Walking an antibody Fv across a sigma factor surface, one candidate at a time

Target, an RNA polymerase sigma factor of the sigma-70 family from Novosphingobium sp. AP12 (possibly a single domain of it): MALSDRESERLARIETALLKLSDLDWQIFLALHFDDMSVREIARHACLSQRRVKRRLCRVIRIVARELEDGP
Starting antibody Fv, heavy and light variable domains: VH: QVQLVQSGAEVKKPGASVKLSCKASGFTSTYDFISWVRQAPGQGLEWMGEINPRLEFANYAQKFQGRVTITADTSTSTAYMELSSLRSEDTAVYYCARPPIDIDLFGYYTTSLLLSSWGQGTLVTVSS VL: DIQMTQSPSSLSASVGDKVTITCHASQGISRYLAWYQQKPGKAPKPLIYAASRLQSGVPSRFSGGGSGADYTLTISSLQPEDFATYYCQQLDSPPFTFGQGTKVEIK

Backbone model:
Amino acid sequence: MALSDRESERLARIETALLKLSDLDWQIFLALHFDDMSVREIARHACLSQRRVKRRLCRVIRIVARELEDGP
Amino acid sequence: QVQLVQSGAEVKKPGASVKLSCKASGFTSTYDFISWVRQAPGQGLEWMGEINPRLEFANYAQKFQGRVTITADTSTSTAYMELSSLRSEDTAVYYCARPPIDIDLFGYYTTSLLLSSWGQGTLVTVSS
Amino acid sequence: DIQMTQSPSSLSASVGDKVTITCHASQGISRYLAWYQQKPGKAPKPLIYAASRLQSGVPSRFSGGGSGADYTLTISSLQPEDFATYYCQQLDSPPFTFGQGTKVEIK
Repeated sequence: MALSDRESERLARIETALLKLSDLDWQIFLALHFDDMSVREIARHACLSQRRVKRRLCRVIRIVARELEDGP
Repeated sequence: QVQLVQSGAEVKKPGASVKLSCKASGFTSTYDFISWVRQAPGQGLEWMGEINPRLEFANYAQKFQGRVTITADTSTSTAYMELSSLRSEDTAVYYCARPPIDIDLFGYYTTSLLLSSWGQGTLVTVSS
Repeated sequence: DIQMTQSPSSLSASVGDKVTITCHASQGISRYLAWYQQKPGKAPKPLIYAASRLQSGVPSRFSGGGSGADYTLTISSLQPEDFATYYCQQLDSPPFTFGQGTKVEIK
């Protein structure tokens, strides 16, 4: 599937943001968005409290938003 | 833009609590945030905290930690801010605000680094 | 917490003047800074985000700049509708603090 120039640029920015994340944060982000895991399930697999999982997710969301807004 | 509609003015005595509401057009994304900002008469803006409604996760300014609770109900698209142990210096207009929403590459909404939409404000007066 | 200090706290200017307001952060904030305009009795209106990007619908006479810990808002030719109070806000890390405000008044 070919990506538009806009889609390719946004993917590159998201990829840049993900490279700034720890492996755990990256795994938590992917578990939620691609593996359809609940916060409860993620917390159990990561041996973290649900509150810590949520905090990490909110931080990741902000990192991604910063990369998309600041570009390049 | 998303319209934010806040609850009406409140008059409270010192030591009481107040719970304000902020109704949004929707909380459809894990990237949604609602911030609460207050402004005392003749004073500047003061960030109190925020919530991600879908994650049910709130952050608070340390000044308000222990006195403020921010919650949200995604089924009614409403955020709430409760401030306890009120003092006269808590007299202020309380605003809710949110960043713009856009759709990311994965089909999820994104947030920006700007509070682009603000509610109309709610005056809370704390007096004996 | 990151403290935000605006300068000046107030200024008097005439229509047509160039106005510069500064905002100093107690640490570097990597250009995660917004500017707001507020008129009495109204909610703040967003002007600039990411230090220099104009919000949609904001006149081009407004510009933002800076990096690290030091940022500016410039109004190149002041108009009657620009007499207001201006706030910066850092968005680098919570709590997302505001500056104290700068009141721009008619001379």

Sigma factors guide bacterial RNA polymerase to promoters. The site here is mostly helical. One stretch mixes basic residues (Arg51, Lys54, Arg55, Arg62, Arg66) with apolar ones (Leu57, Cys58, Ile61, Ala65). Phe29, His33 and Phe34 sit nearby, Arg10 lies to one side, and Glu69, Asp70 and Gly71 form a loop at the end. The starting heavy chain covers most of the helical surface, while the light chain sits near Arg66 and the loop.

Every structure and every binding outcome below is a computed estimate, and nothing has been tested at the bench. Residues are counted straight along each chain, not by an antibody numbering scheme. "The incumbent" is the best design so far, and each candidate is compared with it.

1. The first candidate carries heavy p.Leu55Ile + heavy p.Asp104His + heavy p.Phe106Trp. In the starting design, heavy Leu55 (CDR-H2) packs against target Leu57 and its backbone hydrogen-bonds to Lys54. Heavy Asp104 (CDR-H3) only grazes Arg10, and heavy Phe106 (CDR-H3) packs on Ile14 and Phe34. The candidate ranks worse, so the starting design stays. The model offers no dependable pose, so the new contacts are unknown. One plausible factor is that histidine gives up the negative charge near Arg10, but three swaps moved together and none can be singled out.

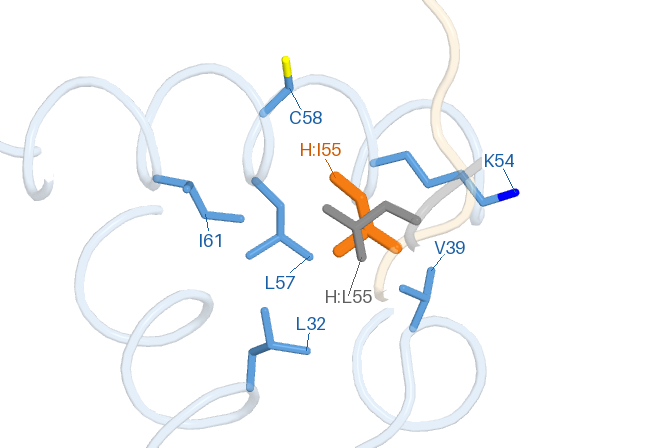
Close-up of heavy p.Leu55Ile, with the old side chain in gray, the new one in orange and target residues including Lys54, Leu57 and Cys58 in blue. Throughout, dashed lines are the polar contacts of just the one model drawn; some don't hold up in repeat predictions, and the text doesn't count them.

2. Next comes heavy p.Phe106Met + light p.Tyr32His + light p.Asp92Tyr. Heavy Phe106 still packs on Ile14 and Phe34; light Tyr32 (CDR-L1) packs on Arg66, and light Asp92 (CDR-L3) reaches Arg66 through a backbone hydrogen bond. Predicted affinity rises, and all three swaps are carried forward. Met106 keeps Phe34 but not Ile14. His32 stays on Arg66 and adds a hydrogen bond to Glu69, while Tyr92 keeps the backbone bond. Elsewhere, heavy Asp102 forms a salt bridge with Arg10, heavy Tyr31 hydrogen-bonds to His33, and light Leu91 loses its backbone bond to Arg66. The added polar and charged pairings probably help, though the credit belongs to the set.

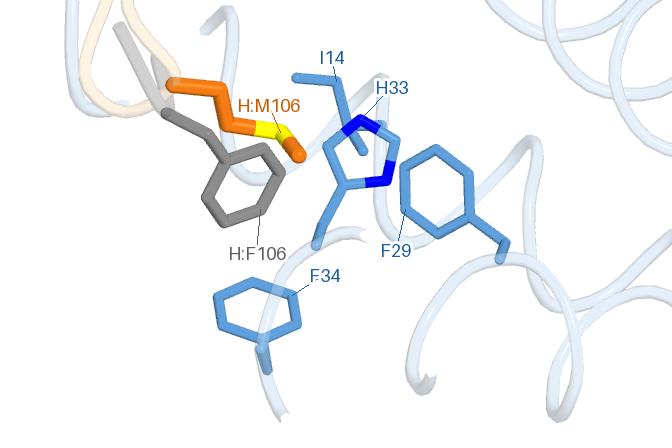
Close-up of heavy p.Phe106Met beside target Ile14, Phe29, His33 and Phe34.

3. This candidate is heavy p.Thr30Ser + light p.Arg53Pro. Heavy Thr30 (CDR-H1) just brushes Ile61. Light Arg53 (CDR-L2) does more: its side chain hydrogen-bonds to the backbone of Glu69, Gly71 and Pro72, and it packs on Pro72. By the model, the candidate is far less likely to bind, and the incumbent stands. No reliable pose comes back. Proline's side chain cannot hydrogen-bond, which may explain much of the drop, although the serine swap was never tested apart from it.

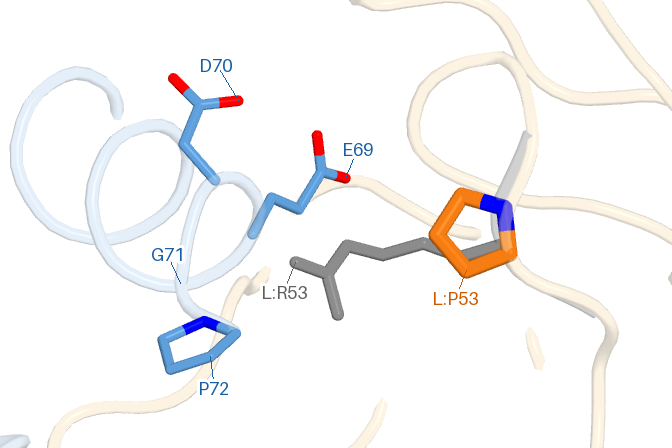
Close-up of light p.Arg53Pro, the variant laid onto the earlier design's pose, with target Glu69, Asp70, Gly71 and Pro72.

4. A single swap, heavy p.Ser112Ile, changes a CDR-H3 residue that packs on Glu69 and hydrogen-bonds to it. The result ranks far worse, and the incumbent is kept. There is no trustworthy pose to read, but isoleucine puts a greasy, bulkier side chain beside an acid and cannot replace the hydrogen bond. That is a reasonable inference for a swap tested alone.

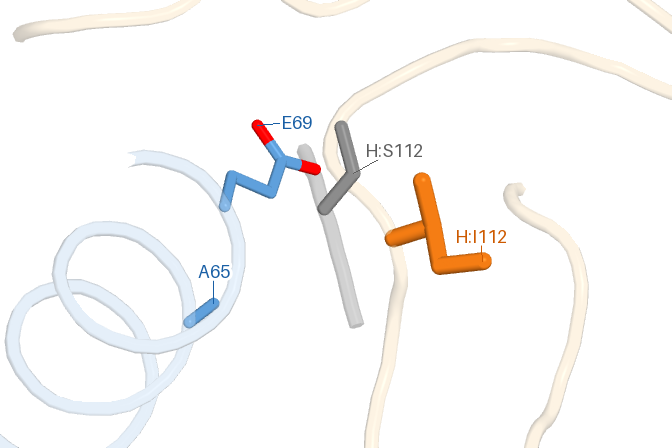
Close-up of heavy p.Ser112Ile near target Ala65 and Glu69.

5. Heavy p.Phe57Leu is also tested alone. Phe57, in CDR-H2, lies across Arg51, Lys54, Arg55 and Cys58. Predicted affinity falls steeply, so phenylalanine stays. The new contacts cannot be read with confidence. Leucine is still apolar but lacks the flat aromatic ring, which can sit well against the long side chains of arginine and lysine; losing it is the likely cost.

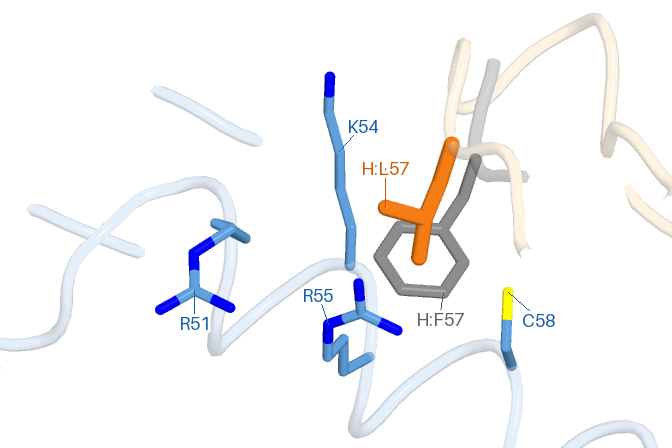
Close-up of heavy p.Phe57Leu with target Arg51, Lys54, Arg55 and Cys58.

6. Heavy p.Phe57Lys + heavy p.Tyr109Asp + heavy p.Leu113His returns to that position with two CDR-H3 swaps alongside. Phe57 has the contacts just described. Tyr109 lightly touches Val64 and Leu68, and Leu113 packs on Arg62 and Ala65 while its backbone hydrogen-bonds to Glu69. This is a much poorer predicted binder, and the incumbent remains. The pose is too uncertain to interpret. Lysine would bring positive charge to a patch that already holds Arg51, Lys54 and Arg55, so repulsion is a fair guess, with the other two swaps as possible contributors.

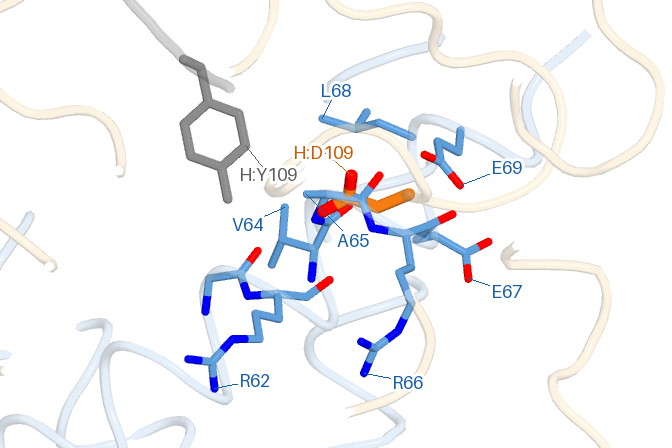
Close-up of heavy p.Tyr109Asp, the variant laid onto the earlier design's pose, with target residues including Val64, Ala65 and Leu68.

7. Here the swaps are heavy p.Tyr31Ile + heavy p.Asn52Phe + heavy p.Ser112Met. Tyr31 (CDR-H1) packs on Phe29, His33 and Ile61 and hydrogen-bonds to His33. Asn52 (CDR-H2) packs on Cys58, and Ser112 holds its place at Glu69. The candidate ranks far below the incumbent, which is unchanged. Its contacts cannot be assigned. Isoleucine and methionine cannot make the side-chain hydrogen bonds that tyrosine and serine can, a likely part of the loss, but the three effects are not separable.

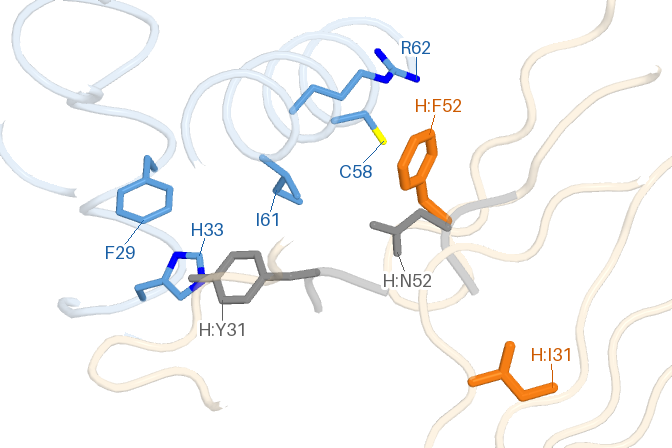
Close-up of heavy p.Tyr31Ile and heavy p.Asn52Phe, the variant laid onto the earlier design's pose, with target residues including Phe29, His33, Cys58 and Ile61.

8. Heavy p.Met106Gly + light p.His32Tyr + light p.Arg53Lys alters three contact residues. Met106 packs on Phe34, His32 packs on Arg66 and hydrogen-bonds to Glu69, and Arg53 grips the loop backbone at Glu69, Gly71 and Pro72. Predicted affinity falls, though not drastically, and nothing is carried over. Gly106 has no steady partner, Tyr32 now hydrogen-bonds to Asp70, and Lys53 keeps only the Glu69 backbone bond. Heavy Asp104 gains a salt bridge with Arg10, evidently not enough to compensate. Glycine has no side chain to pack on Phe34, so that gap is a likely contributor.

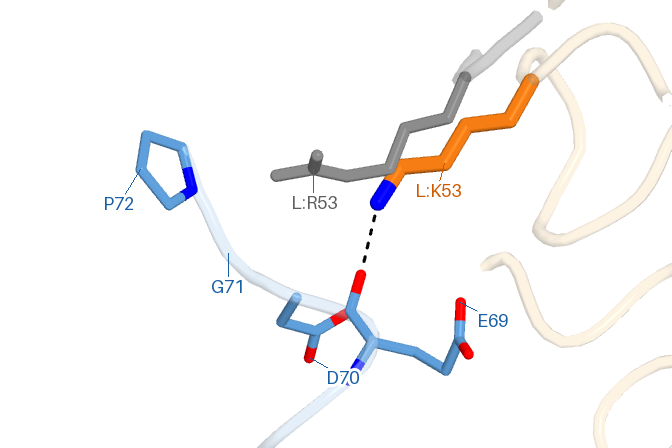
Close-up of light p.Arg53Lys at target Glu69, Asp70, Gly71 and Pro72.

9. The following candidate has heavy p.Tyr31Val + light p.Tyr49Gly + light p.Arg53Lys. Tyr31 plays its role at Phe29, His33 and Ile61, light Tyr49 is a framework residue packed on Glu69, and Arg53 holds the loop backbone. By the model it is far less likely to bind, and the incumbent stays. No pose is clear enough to describe. Valine and glycine both remove an aromatic ring from the interface, which probably matters; the share due to Lys53 is unknown.

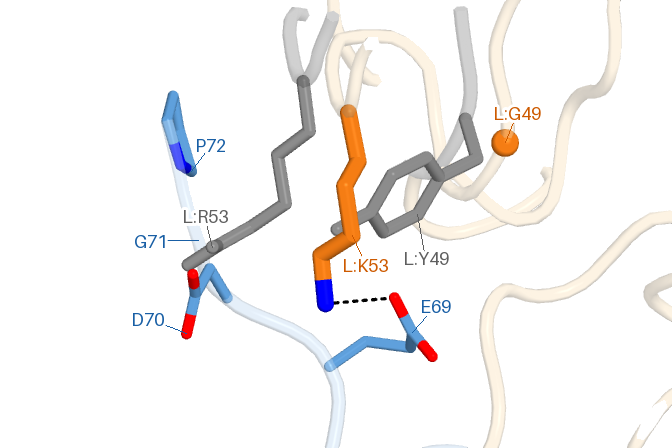
Close-up of light p.Arg53Lys and light p.Tyr49Gly with target Glu69, Asp70, Gly71 and Pro72.

10. Heavy p.Tyr109Thr + light p.Arg53Lys pairs a residue that barely reaches Val64 and Leu68 with the loop-gripping arginine. The pair ranks better, and both swaps join the incumbent. Thr109 has no steady contact. Lys53 keeps side-chain hydrogen bonds to the backbone of Glu69 and Gly71, though not Pro72. Heavy Asp104 now forms a salt bridge with Arg10, a sensible match of opposite charges. The same bridge appeared in candidate 8, which ranked worse, so it cannot be the whole story.

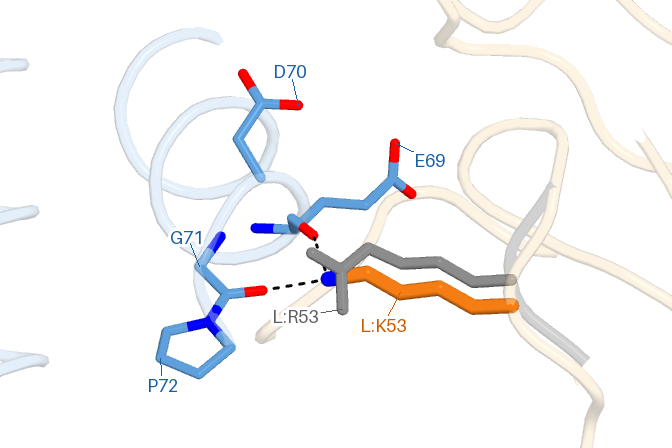
Close-up of light p.Arg53Lys, again with target Glu69, Asp70, Gly71 and Pro72.

11. Heavy p.Pro99Lys is a lone swap near the start of CDR-H3, where Pro99 has no steady contact with the target. Predicted affinity rises, and Lys99 is carried forward. The lysine touches nothing on the target either; instead, the whole pose shifts. Heavy Arg54 gains packing on Leu32 and a salt bridge with Asp36, and heavy Ile101 packs on Ile61. In exchange, the Glu50 bridge to Arg62, the Asn52 packing on Cys58 and the Leu55 backbone bond to Lys54 disappear. The benefit looks indirect, perhaps because losing proline's rigid ring lets the loop settle differently.

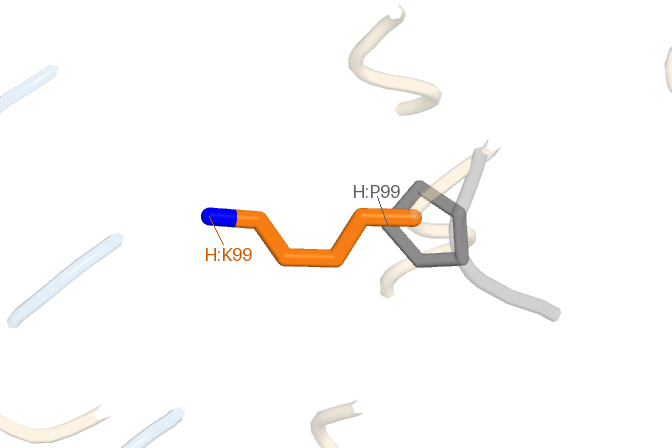
Close-up of heavy p.Pro99Lys, the old binder laid onto the new pose, with no target residue close enough to be drawn.

12. Heavy p.Phe57His is tested by itself, with Phe57 still spread over Arg51, Lys54, Arg55 and Cys58. The candidate is a far poorer predicted binder, and Phe57 is retained. The pose is not dependable. Histidine is aromatic, but it is smaller, more polar and able to carry positive charge, all likely drawbacks on a basic patch.

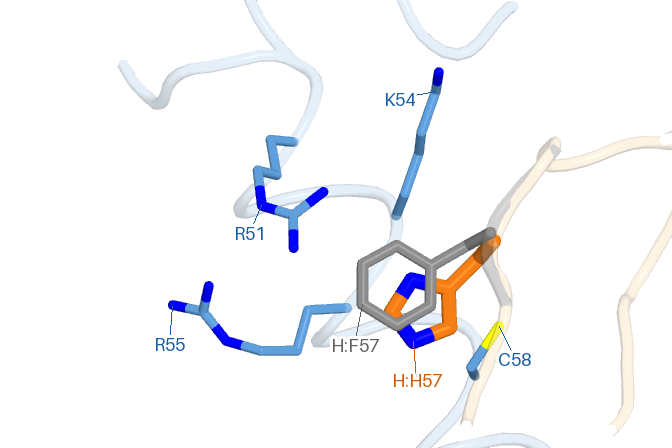
Close-up of heavy p.Phe57His, the variant laid onto the earlier design's pose, with target Arg51, Lys54, Arg55 and Cys58.

13. Heavy p.Ile101Asp + heavy p.Ile103Met + heavy p.Asp104Gln reworks the middle of CDR-H3. Ile101 packs on Ile61 and Ala65; Ile103 is buried among Phe29, His33, Ile61, Val64 and Ala65; Asp104 hydrogen-bonds to Arg10 through its backbone. Predicted affinity drops sharply, leaving the incumbent in place. The model does not settle on new contacts. A charged aspartate against Ile61 and Ala65 is an obvious suspect, but the trio cannot be untangled.

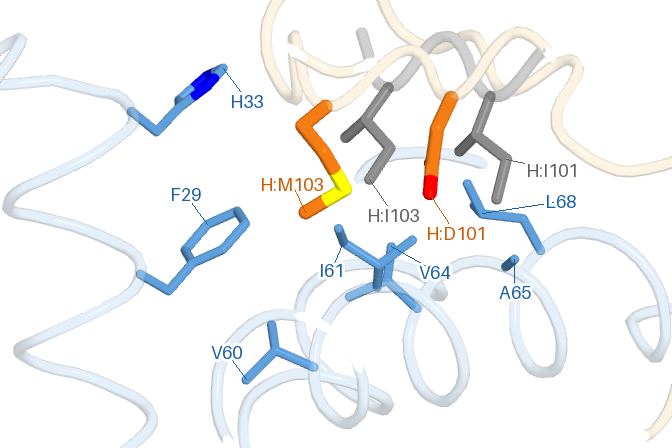
Close-up of heavy p.Ile103Met and heavy p.Ile101Asp with target residues including Phe29, His33, Ile61, Val64 and Ala65.

14. Heavy p.Leu55Tyr stands alone. Since the pose shift, Leu55 packs on Leu57 and Cys58. The candidate ranks worse, and leucine stays. Tyr55 packs on Leu32 and Val39 instead, and neighboring heavy Arg54 no longer packs on Leu32. The larger side chain probably crowds out a contact that was already useful.

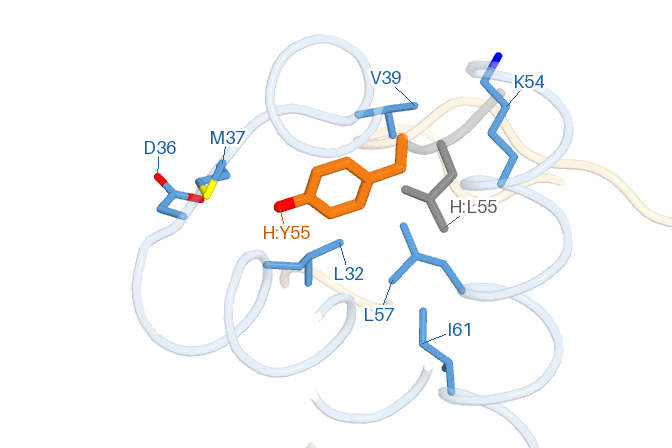
Close-up of heavy p.Leu55Tyr with target residues including Leu32, Val39, Lys54 and Leu57.

15. This one joins heavy p.Phe33Val + heavy p.Leu113Ser + light p.Tyr92Glu. Phe33 (CDR-H1) packs on Cys58 and Ile61. Leu113 packs on Ala65 and Glu69 and has a backbone bond to Glu69, while Tyr92 packs on Arg66 and keeps its own backbone bond there. The outcome is a far lower ranking, and no swap is kept. New contacts cannot be stated. Valine and serine are both smaller than what they replace, so lost packing is likely, but blame cannot be divided.

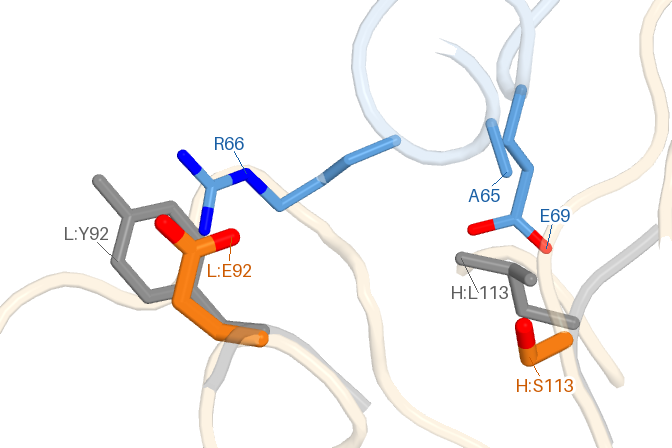
Close-up of heavy p.Leu113Ser and light p.Tyr92Glu, the variant laid onto the earlier design's pose, with target Ala65, Arg66 and Glu69.

16. Heavy p.Thr110Val + heavy p.Thr111Ser + light p.Arg31Asn works around the loop. Thr110 has no steady partner, Thr111 packs on Ala65 and Leu68, and light Arg31 (CDR-L1) forms a salt bridge with Asp70. Predicted affinity is essentially unchanged, so the incumbent holds. Val110 now packs on Asp70, Ser111 gains a backbone-to-backbone hydrogen bond with Leu68, and Asn31 only skims Glu69 and Pro72. Heavy Glu50 regains its bridge to Arg62. Gains there may offset the lost Arg31 charge pair.

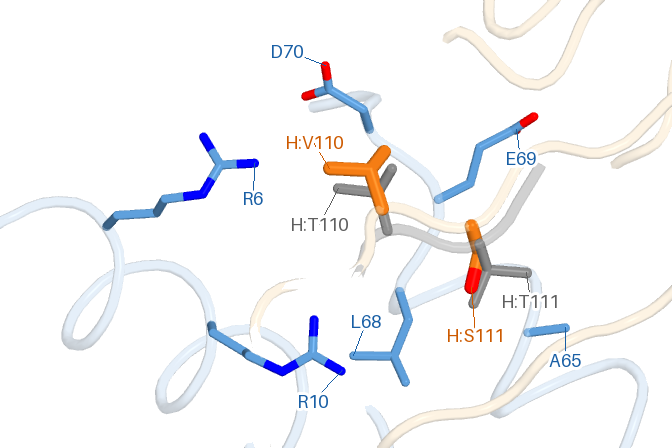
Close-up of heavy p.Thr111Ser and heavy p.Thr110Val with target residues including Ala65, Leu68, Glu69 and Asp70.

17. Heavy p.Tyr31His + heavy p.Ile101Tyr + heavy p.Tyr108Arg touches three contact points: Tyr31 at Phe29, His33 and Ile61, Ile101 at Ile61 and Ala65, and Tyr108 through a backbone hydrogen bond to Arg6. The model rates this candidate far less likely to bind, and the incumbent survives. Its pose is unresolved. Arg108 would bring like charge toward Arg6, one possible penalty among three untested individually.

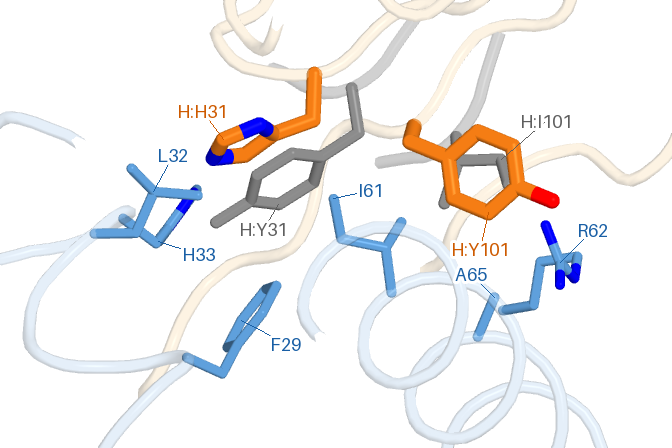
Close-up of heavy p.Tyr31His and heavy p.Ile101Tyr with target residues including Phe29, His33, Ile61 and Ala65.

18. Heavy p.Gly107Glu + heavy p.Thr109Glu places two acids where Gly107 and Thr109 each hydrogen-bond to Arg10 through the backbone. The candidate ranks level with the incumbent, which is therefore kept. Glu107 merely grazes Arg10 and Glu109 grazes Leu68; neither forms a salt bridge. The backbone bonds to Arg10 are gone, yet heavy Tyr108 now packs on Ile14 and Leu68, and Ile103 gains a backbone bond to His33. These changes plausibly cancel out.

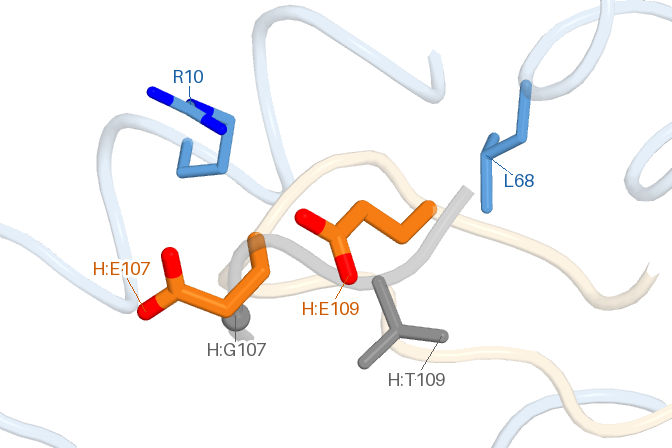
Close-up of heavy p.Gly107Glu and heavy p.Thr109Glu, the old binder laid onto the new pose, with target Arg10 and Leu68.

The overall best is therefore the incumbent from candidate 11. It carries heavy p.Pro99Lys + heavy p.Phe106Met + heavy p.Tyr109Thr + light p.Tyr32His + light p.Arg53Lys + light p.Asp92Tyr, and it ranks far better than the starting design, with moderate confidence in its modeled interface.

Final design, heavy and light variable domains: VH: QVQLVQSGAEVKKPGASVKLSCKASGFTSTYDFISWVRQAPGQGLEWMGEINPRLEFANYAQKFQGRVTITADTSTSTAYMELSSLRSEDTAVYYCARKPIDIDLMGYTTTSLLLSSWGQGTLVTVSS VL: DIQMTQSPSSLSASVGDKVTITCHASQGISRHLAWYQQKPGKAPKPLIYAASKLQSGVPSRFSGGGSGADYTLTISSLQPEDFATYYCQQLYSPPFTFGQGTKVEIK

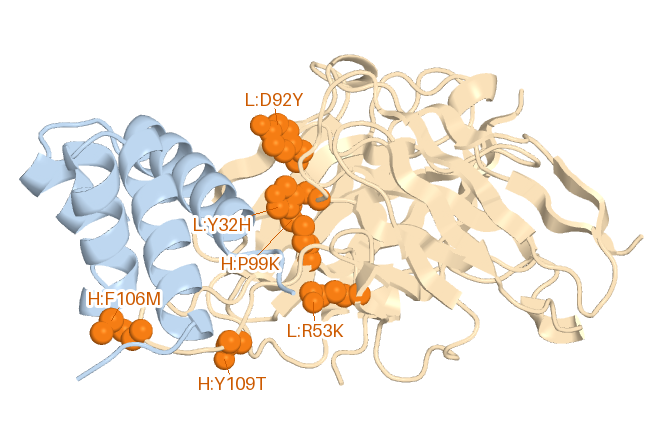
The whole final complex, with the target in pale blue, the binder in pale orange and the side chains that differ from the start as orange spheres.

What does this target want from a binder? The predictions speak most clearly at heavy 57, which favors phenylalanine over the basic patch: leucine and histidine each fail badly alone, and lysine fails in company. Heavy 55 favors leucine, since tyrosine alone ranks worse and isoleucine does so within a set.

Heavy Tyr31, Phe33, Ile101 and Ile103 form the apolar center against Phe29, Cys58, Ile61 and Ala65. The predictions favor keeping them large and mostly apolar, with tyrosine's hydroxyl retained at 31. Every replacement there came with other swaps, so this is a pattern, not proof. Heavy 106 seems to suit methionine, facing Phe34, better than glycine or tryptophan, with the same caveat.

Near Glu69, a small polar serine at heavy 112 is favored over isoleucine, although Ser112 has no listed contact in the final model. Leucine at 113 also looks worth keeping. On the light chain, His32, Lys53 and Tyr92 all arrived in improved sets; a side chain at 53 that can hydrogen-bond to the loop backbone looks preferable to proline.

Heavy 107, 109, 110 and 111 and light 31 appear more forgiving, at least in the combinations tried. Heavy 99 adds that a residue touching nothing can still matter by shifting the pose. The main things to avoid, as the predictions have it, are extra positive charge over Arg51, Lys54 and Arg55, charge against Ile61 and Ala65, and trimming the large side chains at the center.